# Designing a nanobody against a putative bacterial endonuclease

One isoleucine stands out at this site on a putative bacterial endonuclease. It lies in a strand, where it offers our starting nanobody both a greasy side chain and a backbone hydrogen bond.

The target: MFTVYVLHCPSYNKIYIGFTSDLESRLKSHNIFASKGWTIKFRPWVLIYTEEYTSKAEAMKREKNFKGAKGRAEIWNMIKLRKDN

The starting nanobody: QVQLVESGGGLVQAGGSLRLSCAASGRTGSALNIGWFRQAQGKEREFVATILLISSTTYYTNSVKGRFTISRDDATNTVYLQMNSLKPEDTAIYYCAASRHFSLFRRQRARNYDYWGQGTQVTVSS

Co-folded model of the target and the binder:
Amino acid sequence: MFTVYVLHCPSYNKIYIGFTSDLESRLKSHNIFASKGWTIKFRPWVLIYTEEYTSKAEAMKREKNFKGAKGRAEIWNMIKLRKDN
Amino acid sequence: QVQLVESGGGLVQAGGSLRLSCAASGRTGSALNIGWFRQAQGKEREFVATILLISSTTYYTNSVKGRFTISRDDATNTVYLQMNSLKPEDTAIYYCAASRHFSLFRRQRARNYDYWGQGTQVTVSS
């Protein structure tokens, strides 16, 4: 199982888009255990969206789609409107 | 697949308390979102509370805030709904529901939950 996920940092109004085969471990790394990387600068992170896939290739394709201009706009629209879709 | 079994329903007088349990089995995983919905006779199924298992973050509908508490037992894959200060308006069939898909802003929508229990009756008499 592969999970495409979106994090939001309310304090700095940042988003992070990723995919992983172990979401629990990855979230703990972002919020707690990692000592390096961009995401530690904007803790705490709130998980706002997930999608699960059985195929790694489909998860990677979805993550790339989310990271594009249209995908990021969709994510920001979810955050702004809070009642869509 | 995920299977959900509710228990703990019953008859209680107004002001009383009940604790509902939702035992989850199968491929429960860390991304599972478990919630409670209720359906009173003649009404649509409505959101009560949810817990996102990966972070233990909880969400409640306004009418139950301060009275109901959703929690989990990590060891047993069981989610609880502690219902205090019960009112006749809380009378309903309570359903446990789960989803591997999570959206923070659409967590109140029953259609976003893929797995459902069979329900447990809660009756609050005046």
């Amino acid at each position: 199982m592969f999970t495409v996920y979106v994090l939001h940092c309310p304090s700095y109004n940042k988003i992070y888009i990723g995919f992983t085969s172990d979401l629990e471990s990855r979230l703990k790394s972002h919020n707690i255990f990692a000592s390096k990387g961009w995401t530690i600068k904007f803790r705490p992170w709130v998980l706002i969206y997930t999608e699960e896939y059985t195929s790694k290739a489909e998860a990677m394709k979805r993550e790339k789609n989310f990271k594009g201009a249209k995908g990021r706009a969709e994510i920001w629209n979810m955050i702004k409107l809070r009642k869509d879709n | 697949q995920v299977q959900l079994v509710e228990s703990g329903g019953g008859l209680v007088q107004a002001g009383g308390s009940l604790r509902l349990s939702c035992a989850a089995s199968g491929r429960t995983g860390s991304a599972l979102n478990i919630g409670w919905f209720r359906q009173a006779q003649g009404k649509e199924r409505e959101f009560v509370a949810t817990i996102l298992l990966i972070s233990s973050t909880t969400y409640y509908t306004n009418s139950v805030k301060g009275r109901f508490t959703i929690s989990r037992d990590d060891a047993t894959n069981t989610v609880y709904l502690q219902m205090n200060s019960l009112k006749p308006e809380d009378t309903a069939i309570y359903y446990c529901a789960a989803s591997r898909h999570f959206s923070l802003f659409r967590r109140q929508r029953a259609r976003n939950y893929d797995y459902w229990g069979q329900g447990t009756q809660v009756t609050v008499s005046s």

Positions are counted sequentially along each chain, without an antibody numbering scheme. Every structure and outcome here is computed from a model of the interface, and none is measured.

That isoleucine is the target's I48. The binder's CDR3 runs alongside it, hydrogen-bonding to the strand and reaching the helix that carries M78. CDR2 meets the strand at L47 and another helix at L23, E24 and L27. Each candidate is made from the best design so far, the template, and compared with it.

## 1. F102K

The binder's F102, in CDR3, rests against the target's I48 and hydrogen-bonds through its backbone to T50. Can lysine take its place?

Predicted affinity is lower, and the template stays. The candidate cannot be placed reliably on the target, but a flexible, charged side chain is plausibly a poor cover for I48.

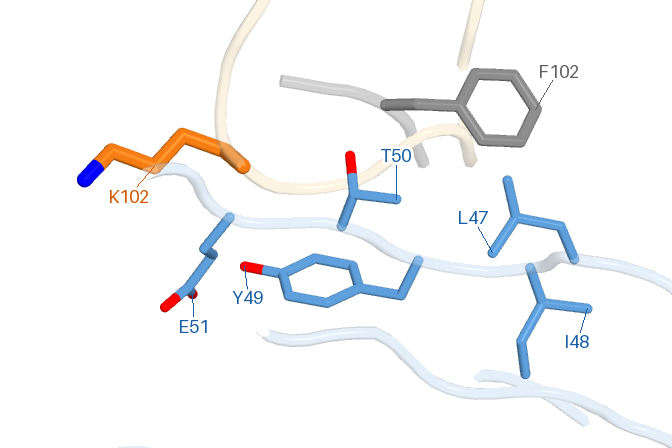
F102K laid onto the earlier pose near I48 and T50, with the old side chain gray, the new one orange and target residues blue. Here and below, any dashes link polar atoms that lie close in one sampled model; the text counts only contacts that most of the models share.

## 2. F105L

Further along CDR3, F105 touches the target's I48, M78, I79 and R82. What happens with a smaller hydrophobe?

Computed binding is about the same, so the edit is not kept. The pose is uncertain, leaving only a hint that the ring is dispensable.

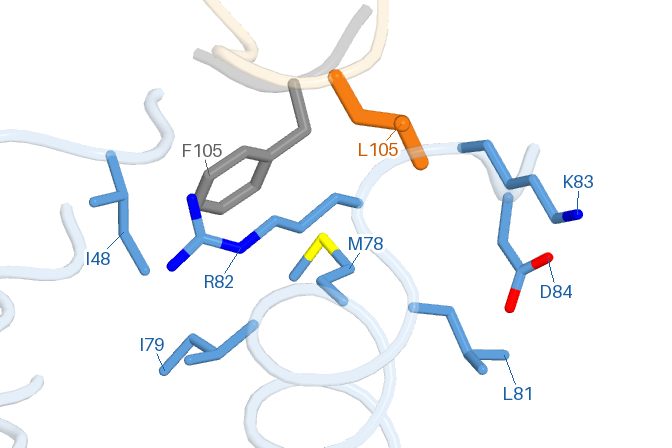
F105L laid onto the earlier pose near the target's I48, M78, I79 and R82.

## 3. T57Q and F105I

The binder's T57, in CDR2, has no steady partner, while F105 spans the target's I48 and the M78 helix. How do glutamine and isoleucine fare together?

The pair is predicted to boost binding and becomes the template. Q57 reaches the target's V46 and L47, hydrogen-bonding to the L47 backbone, and I105 meets M78 and L81. The binder's L104 gains the target's R82, while R100 loses its salt bridge to E52. Glutamine's longer reach may help, but we cannot divide the credit.

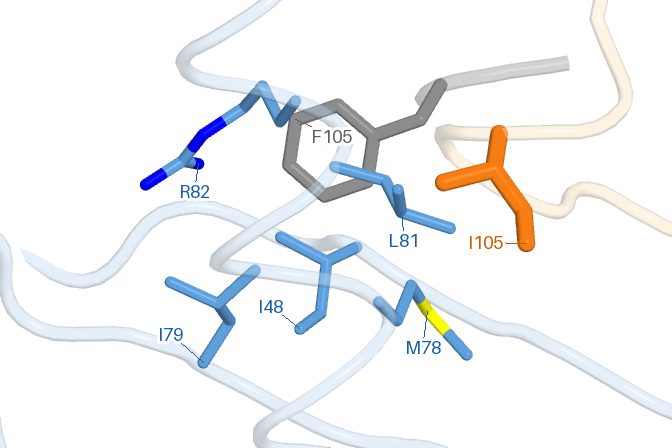
F105I with the target's I48, M78, I79, L81 and R82.

## 4. Q57Y and R100Q

The binder's Q57 now holds the target's V46 and L47, and R100, in CDR3, only grazes T50 and E52. What if they become tyrosine and glutamine?

Computed binding goes down, and both edits are dropped. No dependable pose emerges. Losing the amide at 57 or the charge near the target's E52 could each be responsible.

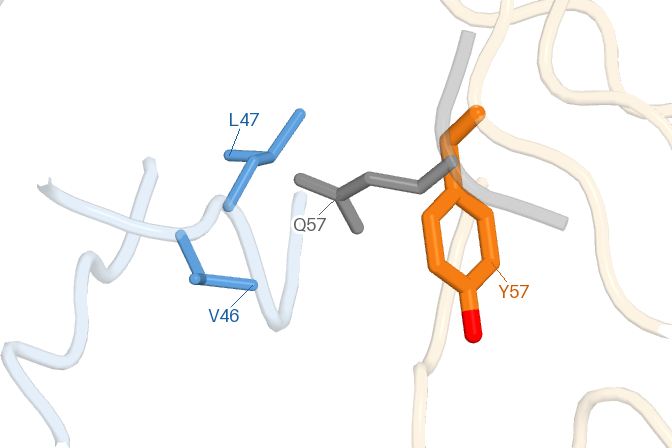
Q57Y beside the target's V46 and L47.

## 5. I105L

The binder's I105 sits against the target's M78 and L81. Does it matter where its side chain branches?

The calculation favors leucine, which joins the template. Its partners are still M78 and L81, so the contacts alone do not explain the gain; branching further from the backbone may fit the helix better. Leucine made no clear difference in candidate 2, but there it replaced phenylalanine in a design that still had T57.

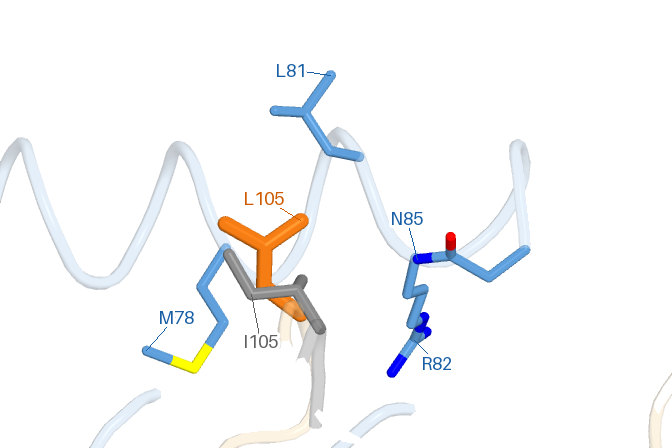
I105L with the target's M78, L81 and R82.

## 6. L32K

In CDR1, the binder's L32 makes no lasting contact with the target. What would a lysine do here?

Predicted affinity is far lower, and the template stands. Yet K32 touches the target's L23 and T50 and forms a salt bridge with E52, while the binder's Q57 gains contact with V46. These additions do not account for the loss. Perhaps stripping water from a charge beside L23 costs more than the bridge repays.

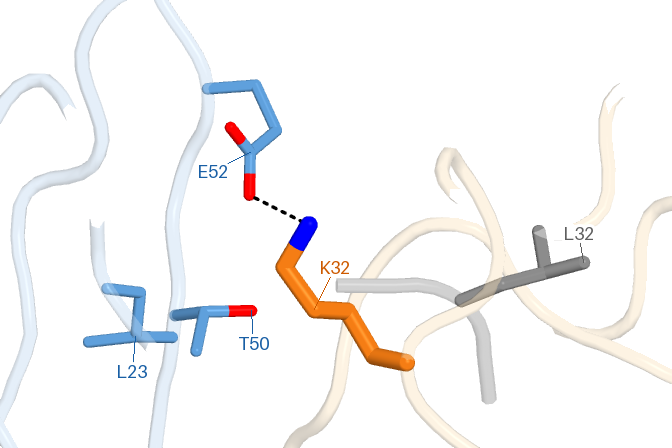
L32K near the target's L23, T50 and E52.

## 7. A31L and L105R

The binder's A31, in CDR1, brushes the target's L23, T50 and E52, and L105 lies against M78 and L81. How does the design respond to leucine at 31 and arginine at 105?

The calculation strongly disfavors the pair, so neither is kept. The pose is unreliable. Arginine would bring charge to a greasy patch, but either edit could be the cause.

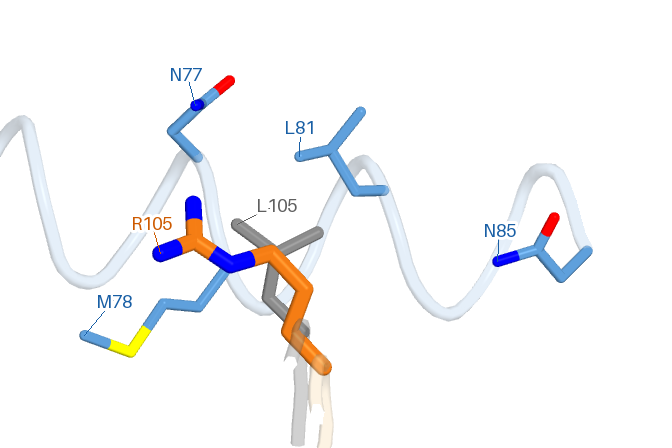
L105R near the target's M78 and L81.

## 8. S103L

The small, polar S103 of CDR3 touches the target's Y49. Would leucine suit that aromatic neighbor?

The edit is predicted to diminish binding sharply and is set aside. With no trustworthy pose we can only guess that a branched, wholly nonpolar side chain fits badly here.

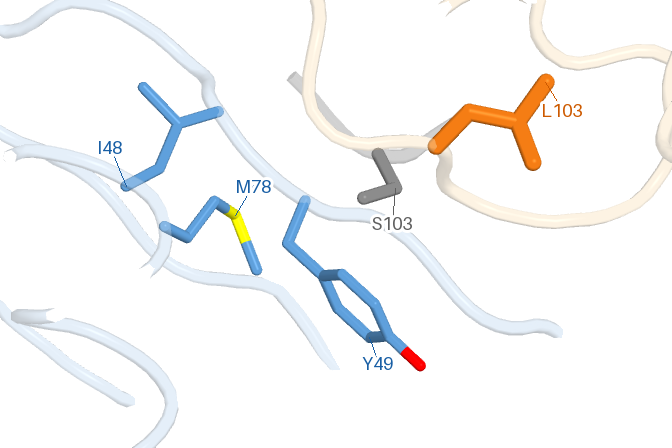
S103L laid onto the earlier pose near the target's I48, Y49 and M78.

## 9. I54A

The binder's I54, in CDR2, leans on the target's L23, E24 and L27. What follows from trimming it to alanine?

Computed binding goes up, and this candidate becomes the template. A54 keeps L23 and E24 but gives up L27, while the binder's S55 and Q57 gain contact with the target's L47 and V46, respectively. The smaller side chain probably lets the loop settle closer to the strand.

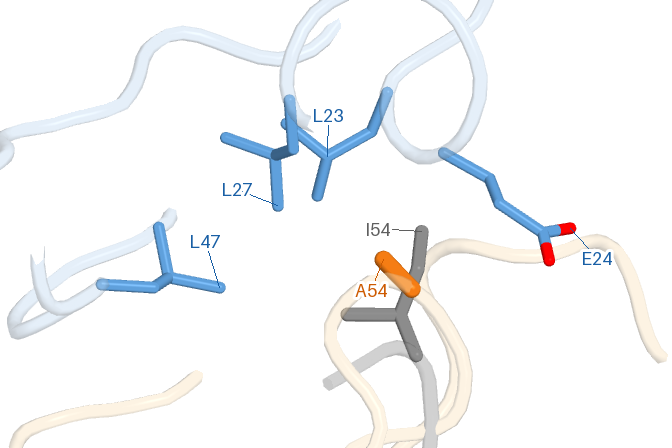
I54A with the target's L23, E24, L27 and L47.

## 10. S103H

Return to the binder's S103, still against the target's Y49. How does histidine compare?

Predicted affinity is higher, and the edit is carried forward. H103 touches both Y49 and M78, and the neighboring L104 also gains M78. A flat, polar ring may link strand and helix in a way leucine could not, although leucine was tried on an earlier template.

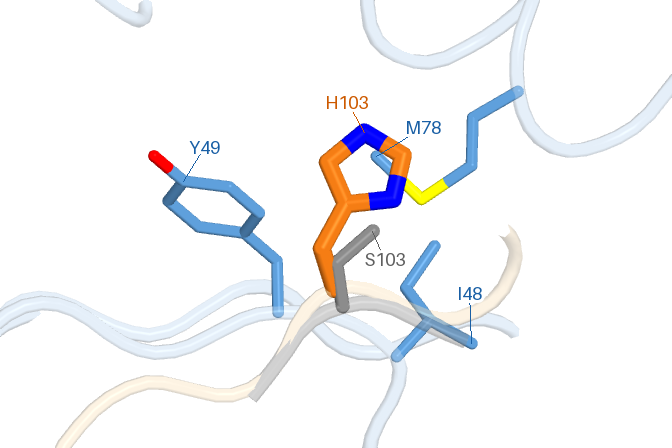
S103H with the target's I48, Y49 and M78.

## 11. L52F

In CDR2, the binder's L52 contacts the target's L47. Is phenylalanine a better or worse match?

Computed binding falls steeply, so leucine stays. F52 touches the target's L23 and T50 as well as L47, and the binder's H101 gains contact with Y49 and a hydrogen bond to the T50 backbone. Nothing in these gains explains the drop, though the ring may force the loops into a less comfortable fit.

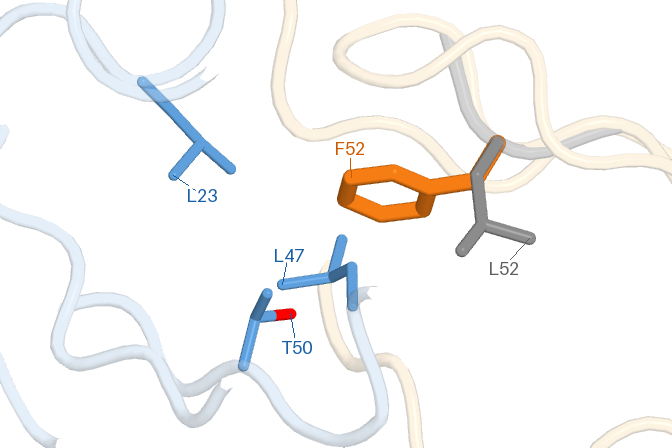
L52F among the target's L23, L47 and T50.

## 12. A54H

The binder's A54 sits by the target's L23 and E24. What does a histidine ring bring?

It is heavily disfavored by the calculation, and alanine remains. H54 touches only E24. The binder's L32 gains the target's T50, but S55 loses contact with L47, R100 with E52, and F102 with T50. Since alanine also outperforms isoleucine, bulk here seems to displace the binder.

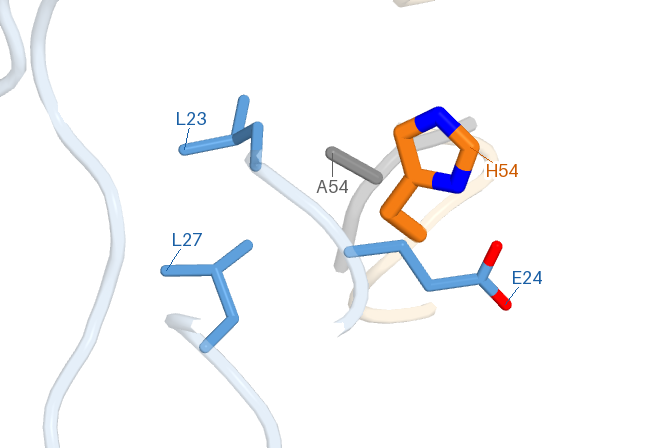
A54H near the target's L23, E24 and L27.

## 13. A31R

The binder's A31 now touches the target's E52. What comes of offering that glutamate an arginine?

Predicted affinity is essentially unchanged, and so is the template. R31 reaches the target's M1 and forms a salt bridge with E52, but the binder's R100, which has regained its own bridge to E52, loses it. One arginine apparently just replaces the other.

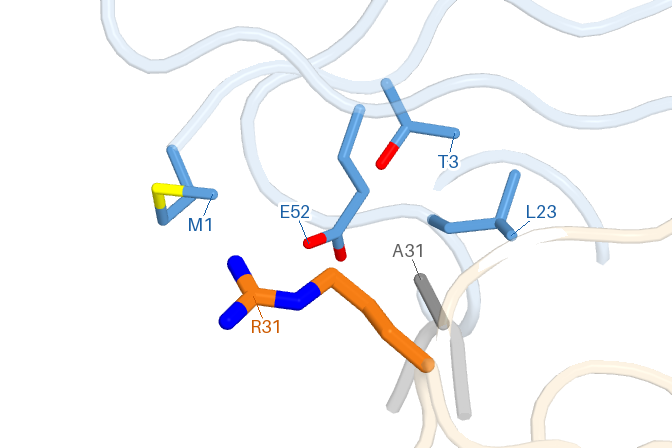
A31R with the target's M1, T3, L23 and E52.

## 14. F102H

The binder's F102 covers the target's I48 and T50 and keeps its backbone hydrogen bonds to T50. Can a more polar ring do this job?

Histidine is predicted to diminish binding and is not kept. H102 preserves those contacts, and even touches the target's L47 and hydrogen-bonds to its backbone. Together with the lysine result, this suggests that hydrophobic cover matters more here than an added polar bond.

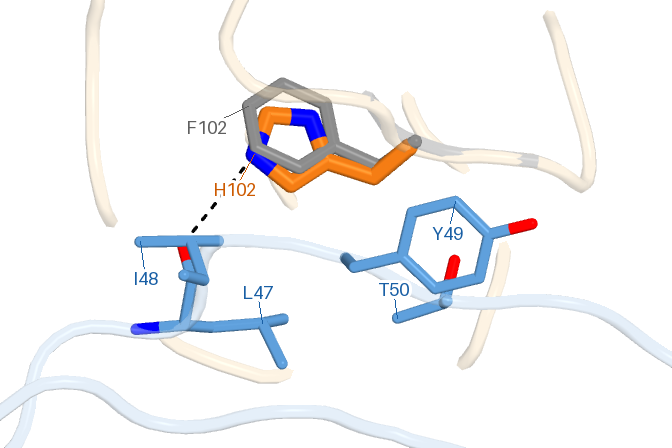
F102H along the target's L47, I48, Y49 and T50.

## 15. H101S

The binder's H101, in CDR3, lies against the target's E51 and E52. What changes when it shrinks to serine?

Computed binding hardly moves, and the template is retained. S101 merely skims the target's T50, so the histidine's contacts with the glutamates probably contribute little.

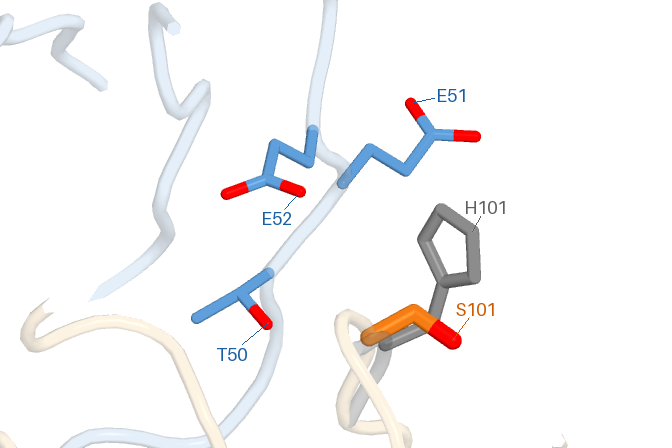
H101S near the target's T50, E51 and E52.

## 16. A31L

Consider again the binder's A31, beside the target's E52. What does leucine do on its own?

Predicted affinity is much lower, and alanine stays. L31 finds no steady partner. The binder's L32 gains the target's T50, but S55 loses L47, and R100 loses E52 along with the salt bridge. Arginine was tolerated, so size alone is an unlikely cause; leucine cannot pair with the glutamate and may shift the binder. This edit could also explain candidate 7, leaving L105R unresolved.

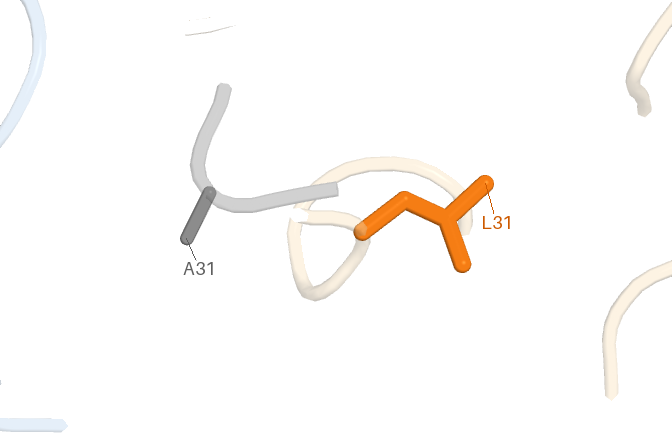
A31L with the old binder laid onto the new pose, where no target residue is close enough to draw.

## The resulting design

The best design comes from candidate 10: QVQLVESGGGLVQAGGSLRLSCAASGRTGSALNIGWFRQAQGKEREFVATILLASSQTYYTNSVKGRFTISRDDATNTVYLQMNSLKPEDTAIYYCAASRHFHLLRRQRARNYDYWGQGTQVTVSS

It differs from the start by I54A, T57Q, S103H and F105L. Its predicted binding is far better, and its interface is modelled with confidence.

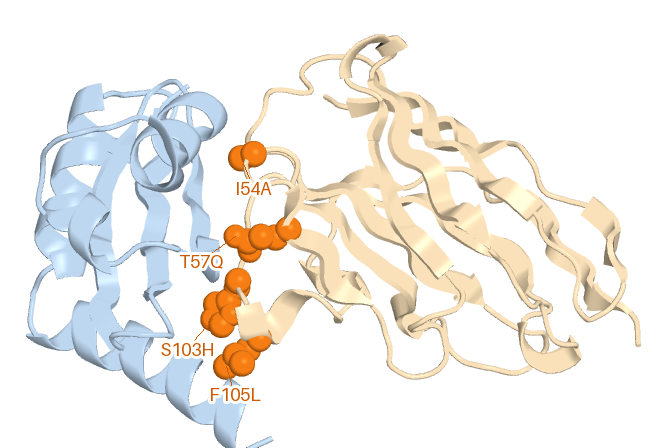
The whole final complex, with the target pale blue, the binder pale orange and the changed side chains as orange spheres.

So what does this target want? The predictions favor a CDR3 that pairs its backbone with the target's strand, F102 with T50 and L104 with I48, while covering I48 with hydrophobic side chains. Toward the target's Y49 and the helix bearing M78, L81 and R82, they favor histidine at binder position 103 and leucine at 105.

In CDR2, they favor leucine at 52 against the target's L47 and a small residue at 54 beside L23 and E24. Glutamine at 57 bonds to the L47 backbone, though its benefit is never isolated. One arginine seems enough for the target's E52, and binder position 101 tolerates serine.

The calculations advise against lysine or histidine at binder position 102, leucine at 31 or 103, lysine at 32, phenylalanine at 52 and bulk at 54. Several of these add contacts while lowering predicted affinity, so judge each side chain by how the whole interface fits around it.